Scientist: The target is a bacterial toxin: MEFEFDEKKSDGNKQKHGLNFYEAQILFFDNNALQLKTLTVDEERRYLLIAMLENKHWSLIFTIRELESGEGFTNKIRIISARRSRQKERDLYEKNKTDSTRIG

The starting nanobody, numbered sequentially along its chain, is: QLQLQESGPGLVKPSETLSLTCTVSGGSVTSSEYPWGWIRQPPGKGLEWIGDIDFALLPYYNPSLENRVTISVDTSKNQFSLKLSSVTAADTAVYYCARFELTGDDPPEVDVRGQGTLVTVSS

A model of the two together, with the target as the first chain:
Amino acid sequence: MEFEFDEKKSDGNKQKHGLNFYEAQILFFDNNALQLKTLTVDEERRYLLIAMLENKHWSLIFTIRELESGEGFTNKIRIISARRSRQKERDLYEKNKTDSTRIG
Amino acid sequence: QLQLQESGPGLVKPSETLSLTCTVSGGSVTSSEYPWGWIRQPPGKGLEWIGDIDFALLPYYNPSLENRVTISVDTSKNQFSLKLSSVTAADTAVYYCARFELTGDDPPEVDVRGQGTLVTVSS
């Protein structure tokens, strides 16, 4: 899994929300993470990731960029923003986690 | 220069739907950094957050209004809108469209707002 982002936006995100985009990469490894498709901006689909880190819910906006190389294509995750989850997002995460572990 | 301009009827009859549009210039409603939405100020009272749409197109509404409010985005026109159904005289207020700043908890803080438009609910 490869990541990219704007360094200045990453620094700003740390100052504003307490998480830079290096740290935010951990969110993609939450087995209970909820990923939603969101709107398309400039023909590029955006996604919302709702995940937990250290008992806190985080909401991260990203896009997937396909990189053409001489030997084929690779995908990179471009991190756009990350913030503490709002209540509706936390509720969706917890509902999805509960539903995924239930039998029948 | 980011500018927000409200438009819509200034008079609405009781039980009908209040409908307002905000036109954004000098910025984009699809920016990933800011929610867009509405606040209002009833006569002689403080500002009340109505709701906003996050950059993920997830609506967030004031629980006291949730049953009656819809906020939507028209990305092709760089606009967003408010519909408030079943209005009463209590919904008479100055309505502002706004760009918000998320600080962790709801409601978010107002970053930029329009001039406001008075909507009177009266028969």

All structures and changes in binding here are computed predictions, unconfirmed by measurement.

The first step is P35S/F55Y. The binder's P35, in CDR1, grazes target R86, while F55, in CDR2, rests against target I61. What happens?

Colleague: The pair is predicted to stabilize the complex and becomes the current lead. Both positions keep their contacts, while binder S32 now meets target I61, binder P108 meets target R86, and binder D106 hydrogen-bonds to the backbone of target Q87. Replacing a rigid proline may let the loops settle, but this step cannot separate the two substitutions.

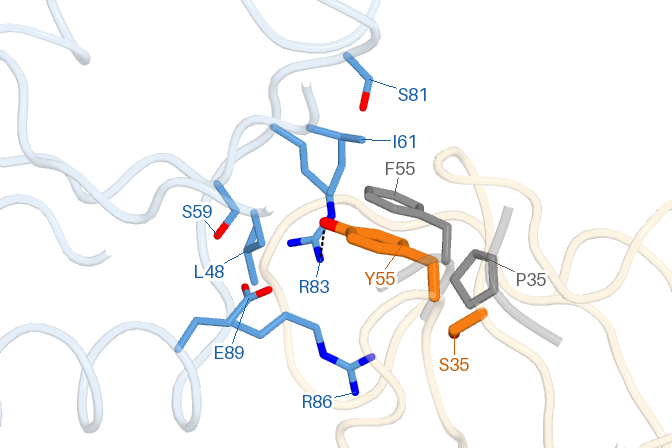
P35S/F55Y near target I61, R83 and R86, with old side chains gray, new ones orange and target residues blue. Each close-up shows one of several predicted models, with close polar atoms joined by dashes; a bond that most other predictions lack is treated as absent in the text.

Scientist: What about A56K/Y60D in CDR2? A56 lightly brushes target T38 and L48, and Y60 lies against target R86 and K88.

Colleague: It comes out far behind in the prediction. Neither new residue can be placed reliably, so there are no contacts to explain the loss.

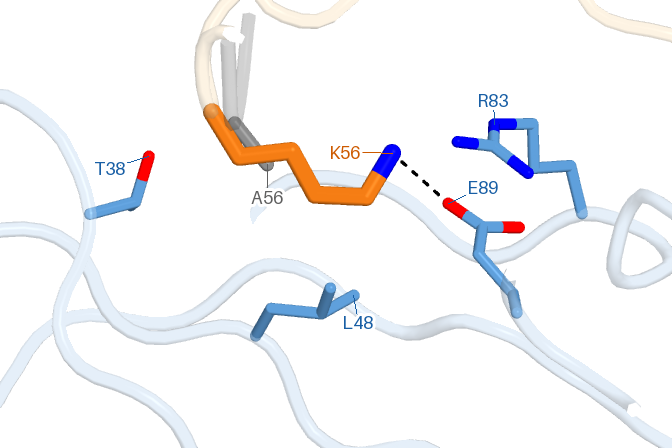
A56K beside target T38, L48, R83 and E89.

Scientist: And Y60F/D105S? Y60 has those same partners, and D105, in CDR3, only skims target R86.

Colleague: Predicted binding is about the same, so the current lead stays. F60 lies along target R86, K88 and E89, while S105 has no lasting contact. The ring at 60 probably matters more than its hydroxyl.

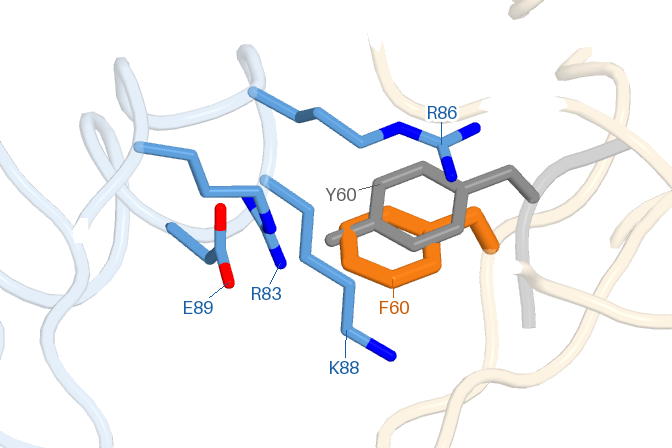
Y60F beside target R86, K88 and E89.

Scientist: In S32T/L102R, the CDR1 serine starts against target I61 and the CDR3 leucine against target R83. How does that fare?

Colleague: It comes out roughly level in the prediction and is not kept. T32 makes only glancing contacts. R102 still leans on target R83 despite their like charges, perhaps because its long hydrocarbon stem can stand in for leucine.

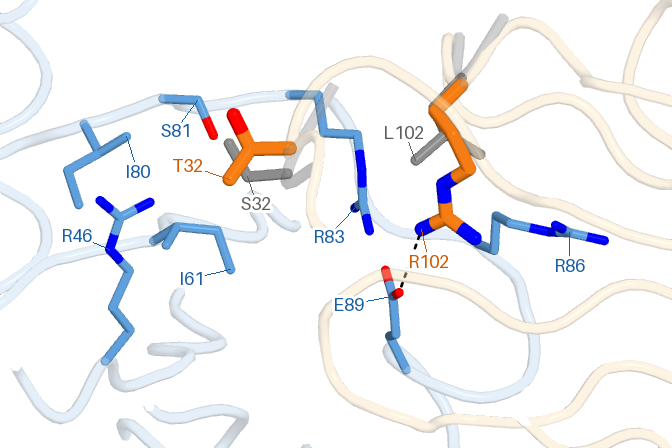
S32T/L102R with target R46, I61, R83 and R86.

Scientist: What does Y60D do alone, replacing the ring that lies against target R86 and K88?

Colleague: It is expected to be a weaker binder. D60 forms a salt bridge with target R86, but that apparently cannot replace the ring's broad contact with long side chains. The loss is smaller than with A56K/Y60D, suggesting that the lysine did additional harm there.

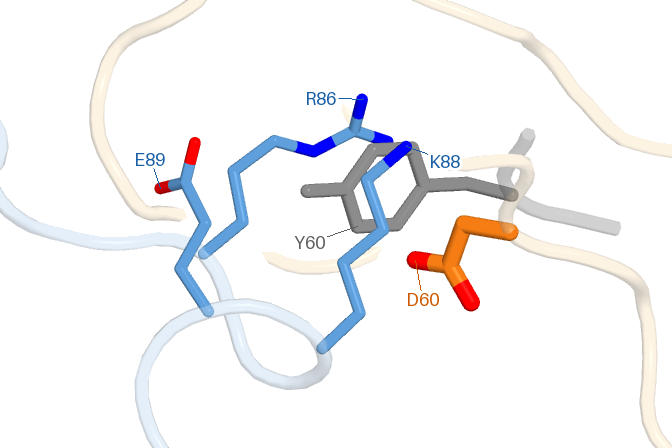
Y60D with target R86, K88 and E89.

Scientist: Y55H/L58K changes two CDR2 residues, with Y55 touching target I61 and L58 touching target K88. What follows?

Colleague: The pair is predicted to destabilize the complex. H55 still reaches target I61, but K58 has no stable partner, and binder P59 loses its backbone hydrogen bond to target K88. Repulsion between the two lysines is plausible, though the histidine may contribute too.

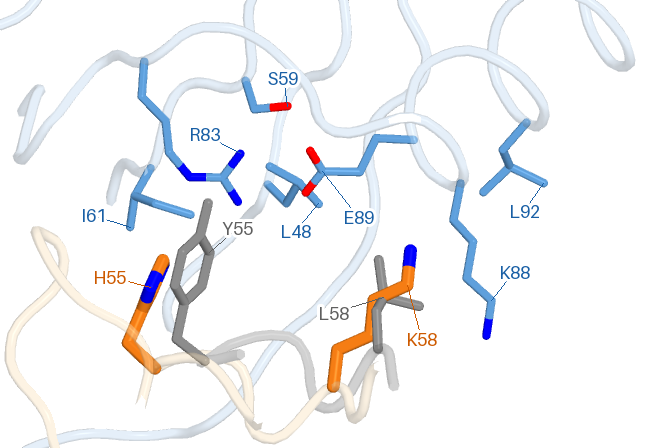
Y55H/L58K among target I61, K88 and L92.

Scientist: How about S32L/S35I in CDR1? S32 sits against target I61, and S35 just reaches target R86.

Colleague: That is expected to be a much weaker binder. L32 contacts target R46, I61 and I80, and I35 presses on target R86. However, binder P108 loses target R86, and binder E101 stops resting against target K16. The added bulk may displace CDR3, trading useful contacts for poorer ones.

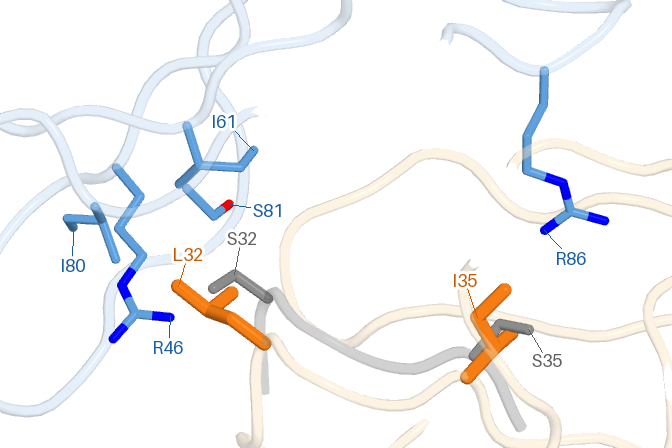
S32L/S35I with target R46, I61, I80 and R86.

Scientist: Take L102R/D106W in CDR3. L102 contacts target R83. D106 lies against target R86, forms a salt bridge with it, and hydrogen-bonds to the backbone of target Q87.

Colleague: The prediction puts this far behind the current lead. W106 touches target R86 but makes neither polar interaction, and R102 sits near the positive charges of target R83 and R86. Since L102R was tolerated alongside S32T, suspicion falls on D106W, or on removing an acid while adding a base beside these arginines.

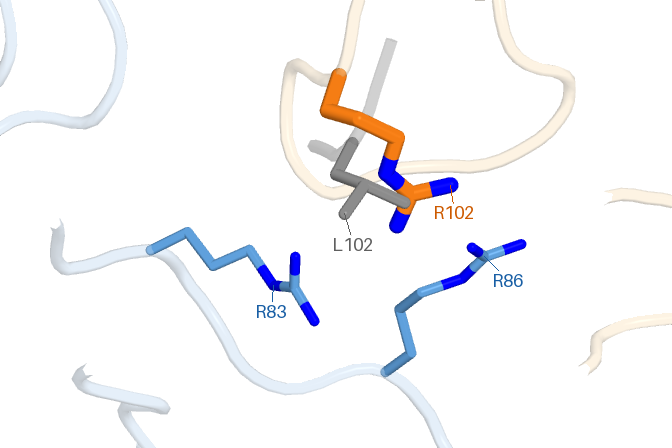
L102R beside target R83 and R86.

Scientist: Binder D52, in CDR2, also forms a salt bridge with target R86. What does D52H do?

Colleague: It is predicted to destabilize the complex greatly. H52 hydrogen-bonds to target R86, but the salt bridges from both binder positions 52 and 106 disappear. A mostly neutral histidine seems unable to hold the arginine as a carboxylate does.

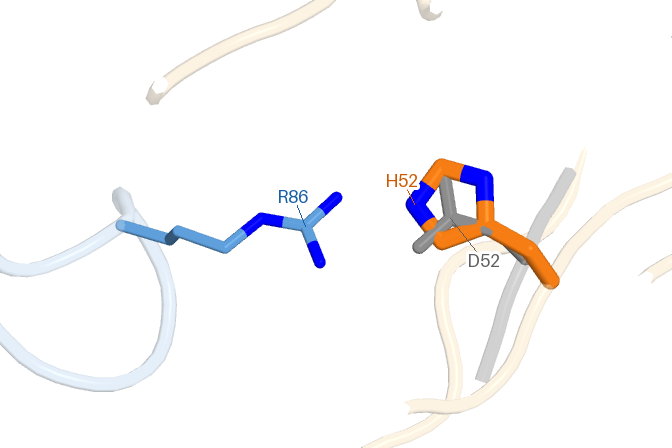
D52H beside target R86.

Scientist: And D52W, starting from that same salt bridge?

Colleague: This also comes out far behind in the prediction. W52 lies against target R86, and binder S35 gains a hydrogen bond to it, but binder D106 loses its salt bridge and its bond to target Q87. Both replacements at 52 suggest that the aspartate supports a wider network around the arginine.

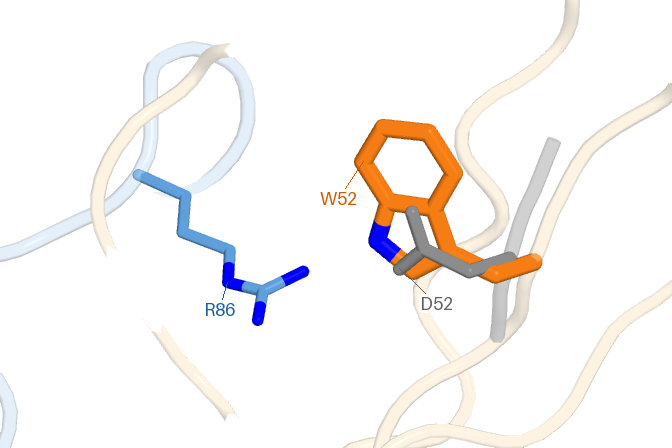
D52W beside target R86.

Scientist: What of P59T/T103D? P59, in CDR2, hydrogen-bonds through its backbone to target K88, and T103, in CDR3, grazes target R84.

Colleague: This is expected to be a stronger binder and becomes the current lead. Both positions keep much the same contacts. Elsewhere, binder S32 gains a hydrogen bond to target R46 and binder L58 meets target L92, while binder D54 loses its salt bridge to target R83. A freer backbone or extra negative charge near a basic surface could help, but the contacts do not settle it.

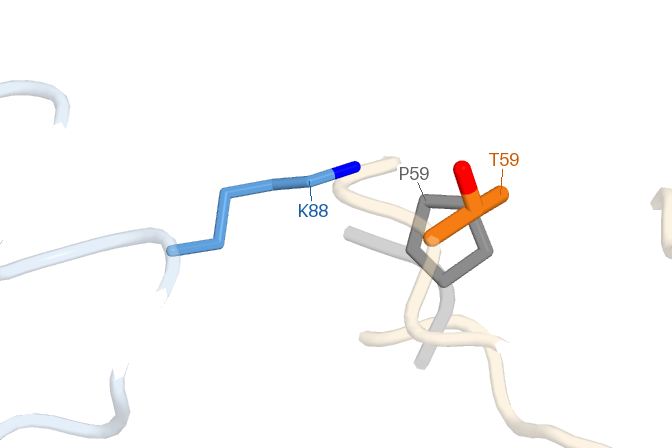
P59T beside target K88.

Scientist: T59R/D103I changes those positions again, from T59 with its backbone bond to target K88 and D103 brushing target R84. How does it compare?

Colleague: It falls behind in the prediction. R59 keeps the backbone bond and I103 reaches target K16, but the hydrogen bonds from binder S32 to target R46 and binder D106 to target Q87 are lost. Making the binder more positive may suit this basic surface poorly.

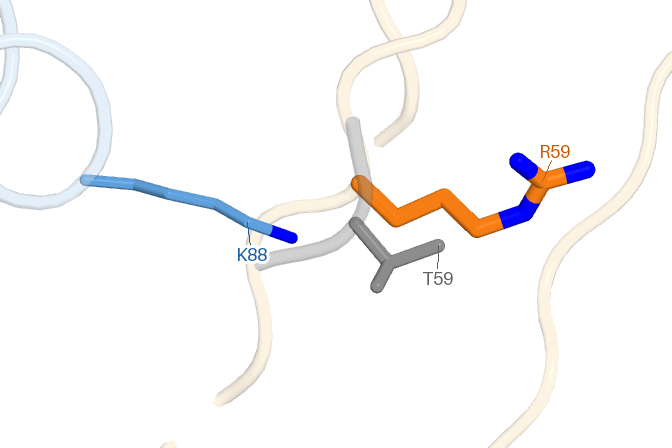
T59R beside target K88.

Scientist: Binder L58 now rests against target L92. What happens with L58Q?

Colleague: The substitution is predicted to destabilize the complex. Q58 hydrogen-bonds to target E89 in place of the leucine contact, and binder S32 loses its bond to target R46. Together with the earlier L58K pair, this suggests that position 58 prefers a hydrophobic side chain.

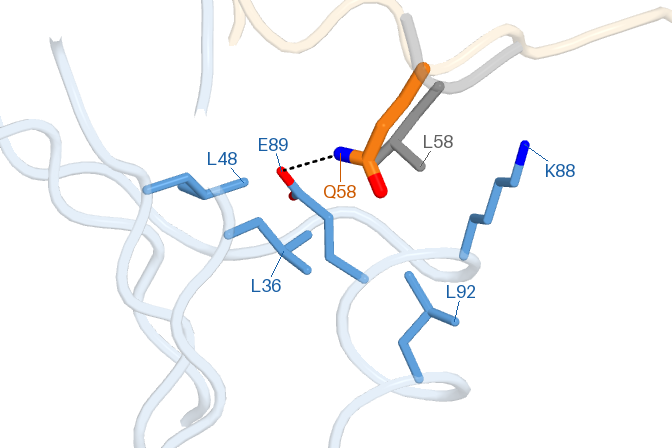
L58Q among target L36, K88, E89 and L92.

Scientist: And S35Y/A56G? S35 is at the edge of contact with target R86, and A56 sits against target T38.

Colleague: A much weaker binder is expected. Y35 contacts target R83 and R86 and hydrogen-bonds to R83, but binder L102 loses target R86. G56 only skims target T38 and L39. Crowding at 35 would fit the earlier S35I pair, although glycine could also loosen CDR2.

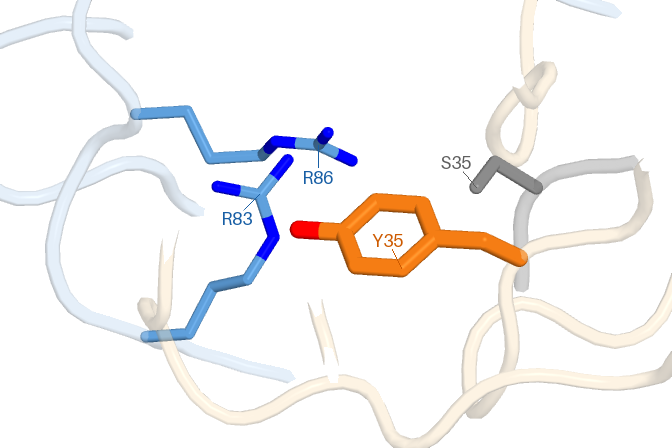
S35Y beside target R83 and R86.

Scientist: E33Q/D103L replaces two acids with only faint contacts, E33 in CDR1 with target S81 and D103 with target R84. What is the result?

Colleague: It comes out behind in the prediction. Q33 has no persistent partner, while L103 leans on target K16. Both pairs that make 103 hydrophobic gain that contact yet lose ground. The acids may offer longer-range attraction to the basic site, though neither is tested alone.

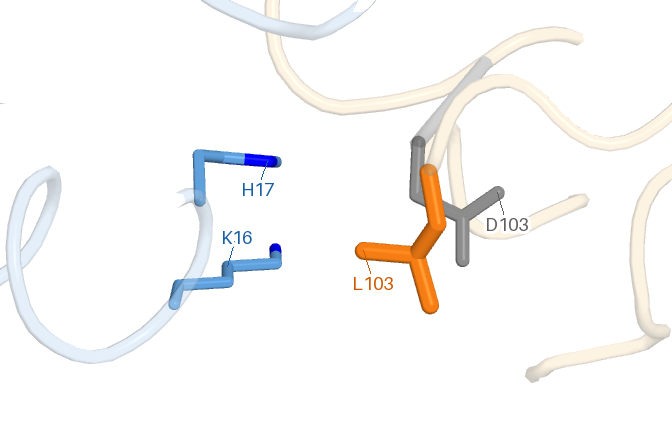
D103L beside target K16 and H17.

Scientist: What about S32G? The binder's serine hydrogen-bonds to target R46 and touches target I61.

Colleague: The predicted stability of the complex is essentially unchanged, and the serine stays. G32 only brushes those two residues, so the serine's hydrogen bond seems to add little, perhaps because water can serve the arginine about as well.

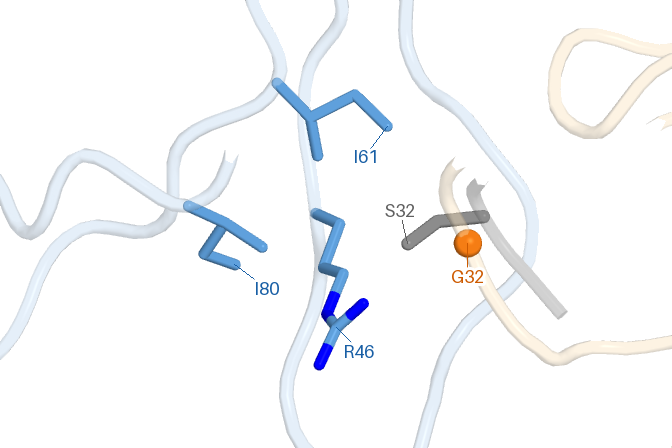
S32G near target R46, I61 and I80.

Scientist: Consider Y55F. In the current lead, Y55 contacts target T38 and I61, hydrogen-bonds to target R83, and shares a backbone-to-backbone hydrogen bond with target L39.

Colleague: It comes out ahead in the prediction and becomes the current lead. F55 gives up the bond to target R83, keeps the other contacts and adds target R46 and L48, while binder L58 reaches target L36. Without the hydroxyl, the ring probably fits this largely nonpolar patch better. That points to P35S as the helpful part of the first step, although the surrounding sequence has since changed.

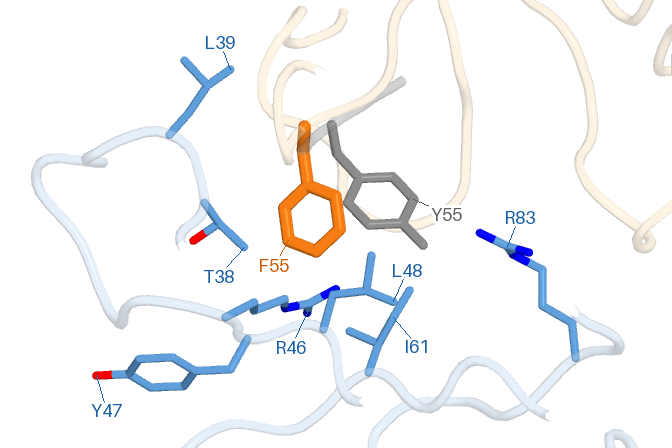
Y55F among target T38, L39, R46, L48, I61 and R83.

Scientist: How does T59N/L102P fare? T59 has its backbone bond to target K88, and L102 lies against target R83 and R86.

Colleague: The pair is predicted to destabilize the complex. Both new residues keep those contacts, but binder F55 loses target L48, and binder L58 loses target L36 and K88. A shift in CDR2 may be responsible, and either substitution could cause it.

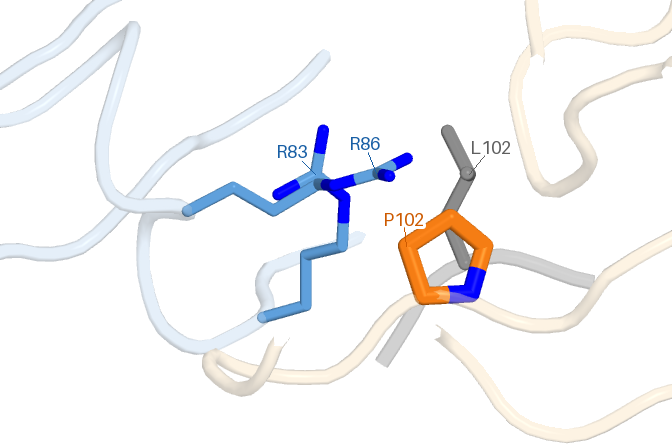
L102P beside target R83 and R86.

Scientist: Which design ranks best overall?

Colleague: The one carrying P35S/P59T/T103D, with position 55 back to its starting phenylalanine. It is expected to be a much stronger binder than the start, and its interface is modelled with confidence.

Its sequence is: QLQLQESGPGLVKPSETLSLTCTVSGGSVTSSEYSWGWIRQPPGKGLEWIGDIDFALLTYYNPSLENRVTISVDTSKNQFSLKLSSVTAADTAVYYCARFELDGDDPPEVDVRGQGTLVTVSS

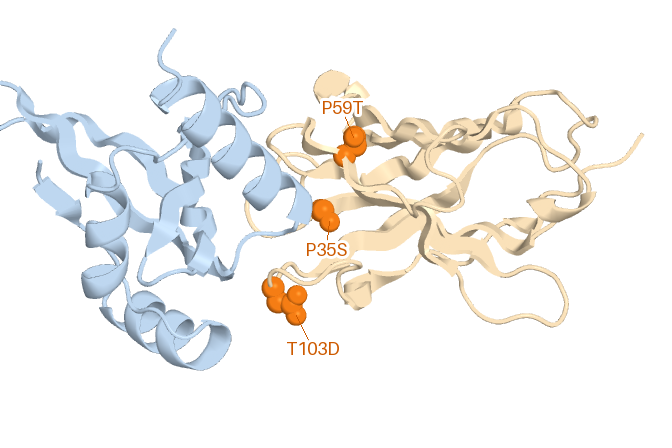
The final complex, with the target pale blue, the binder pale orange and side chains that differ from the start as orange spheres.

Scientist: So what does this target want from a binder?

Colleague: The predictions favor acids around target R86, which forms salt bridges with binder D52 and D106 and is flanked by binder Y60, L102 and P108. The case for D52 is clearest, since both single replacements fall far behind. Binder E101 also pairs with target K16, though no substitution tests it.

They also favor nonpolar contacts from CDR2: phenylalanine at 55 against target L48 and I61, leucine at 58 against target L36, K88 and L92, and an aromatic ring at 60 along target R86 and K88. A small serine at 35, threonine at 59 and aspartate at 103 appear helpful, on the evidence of paired substitutions. Binder position 32 tolerates several small residues.

The predictions argue against bulk at binder position 35, polar replacements at 58, lysine at 56, aspartate at 60 and losing either acid that holds target R86. A new hydrogen bond or salt bridge is not enough to justify a substitution that gives up good packing or disturbs the network around that arginine.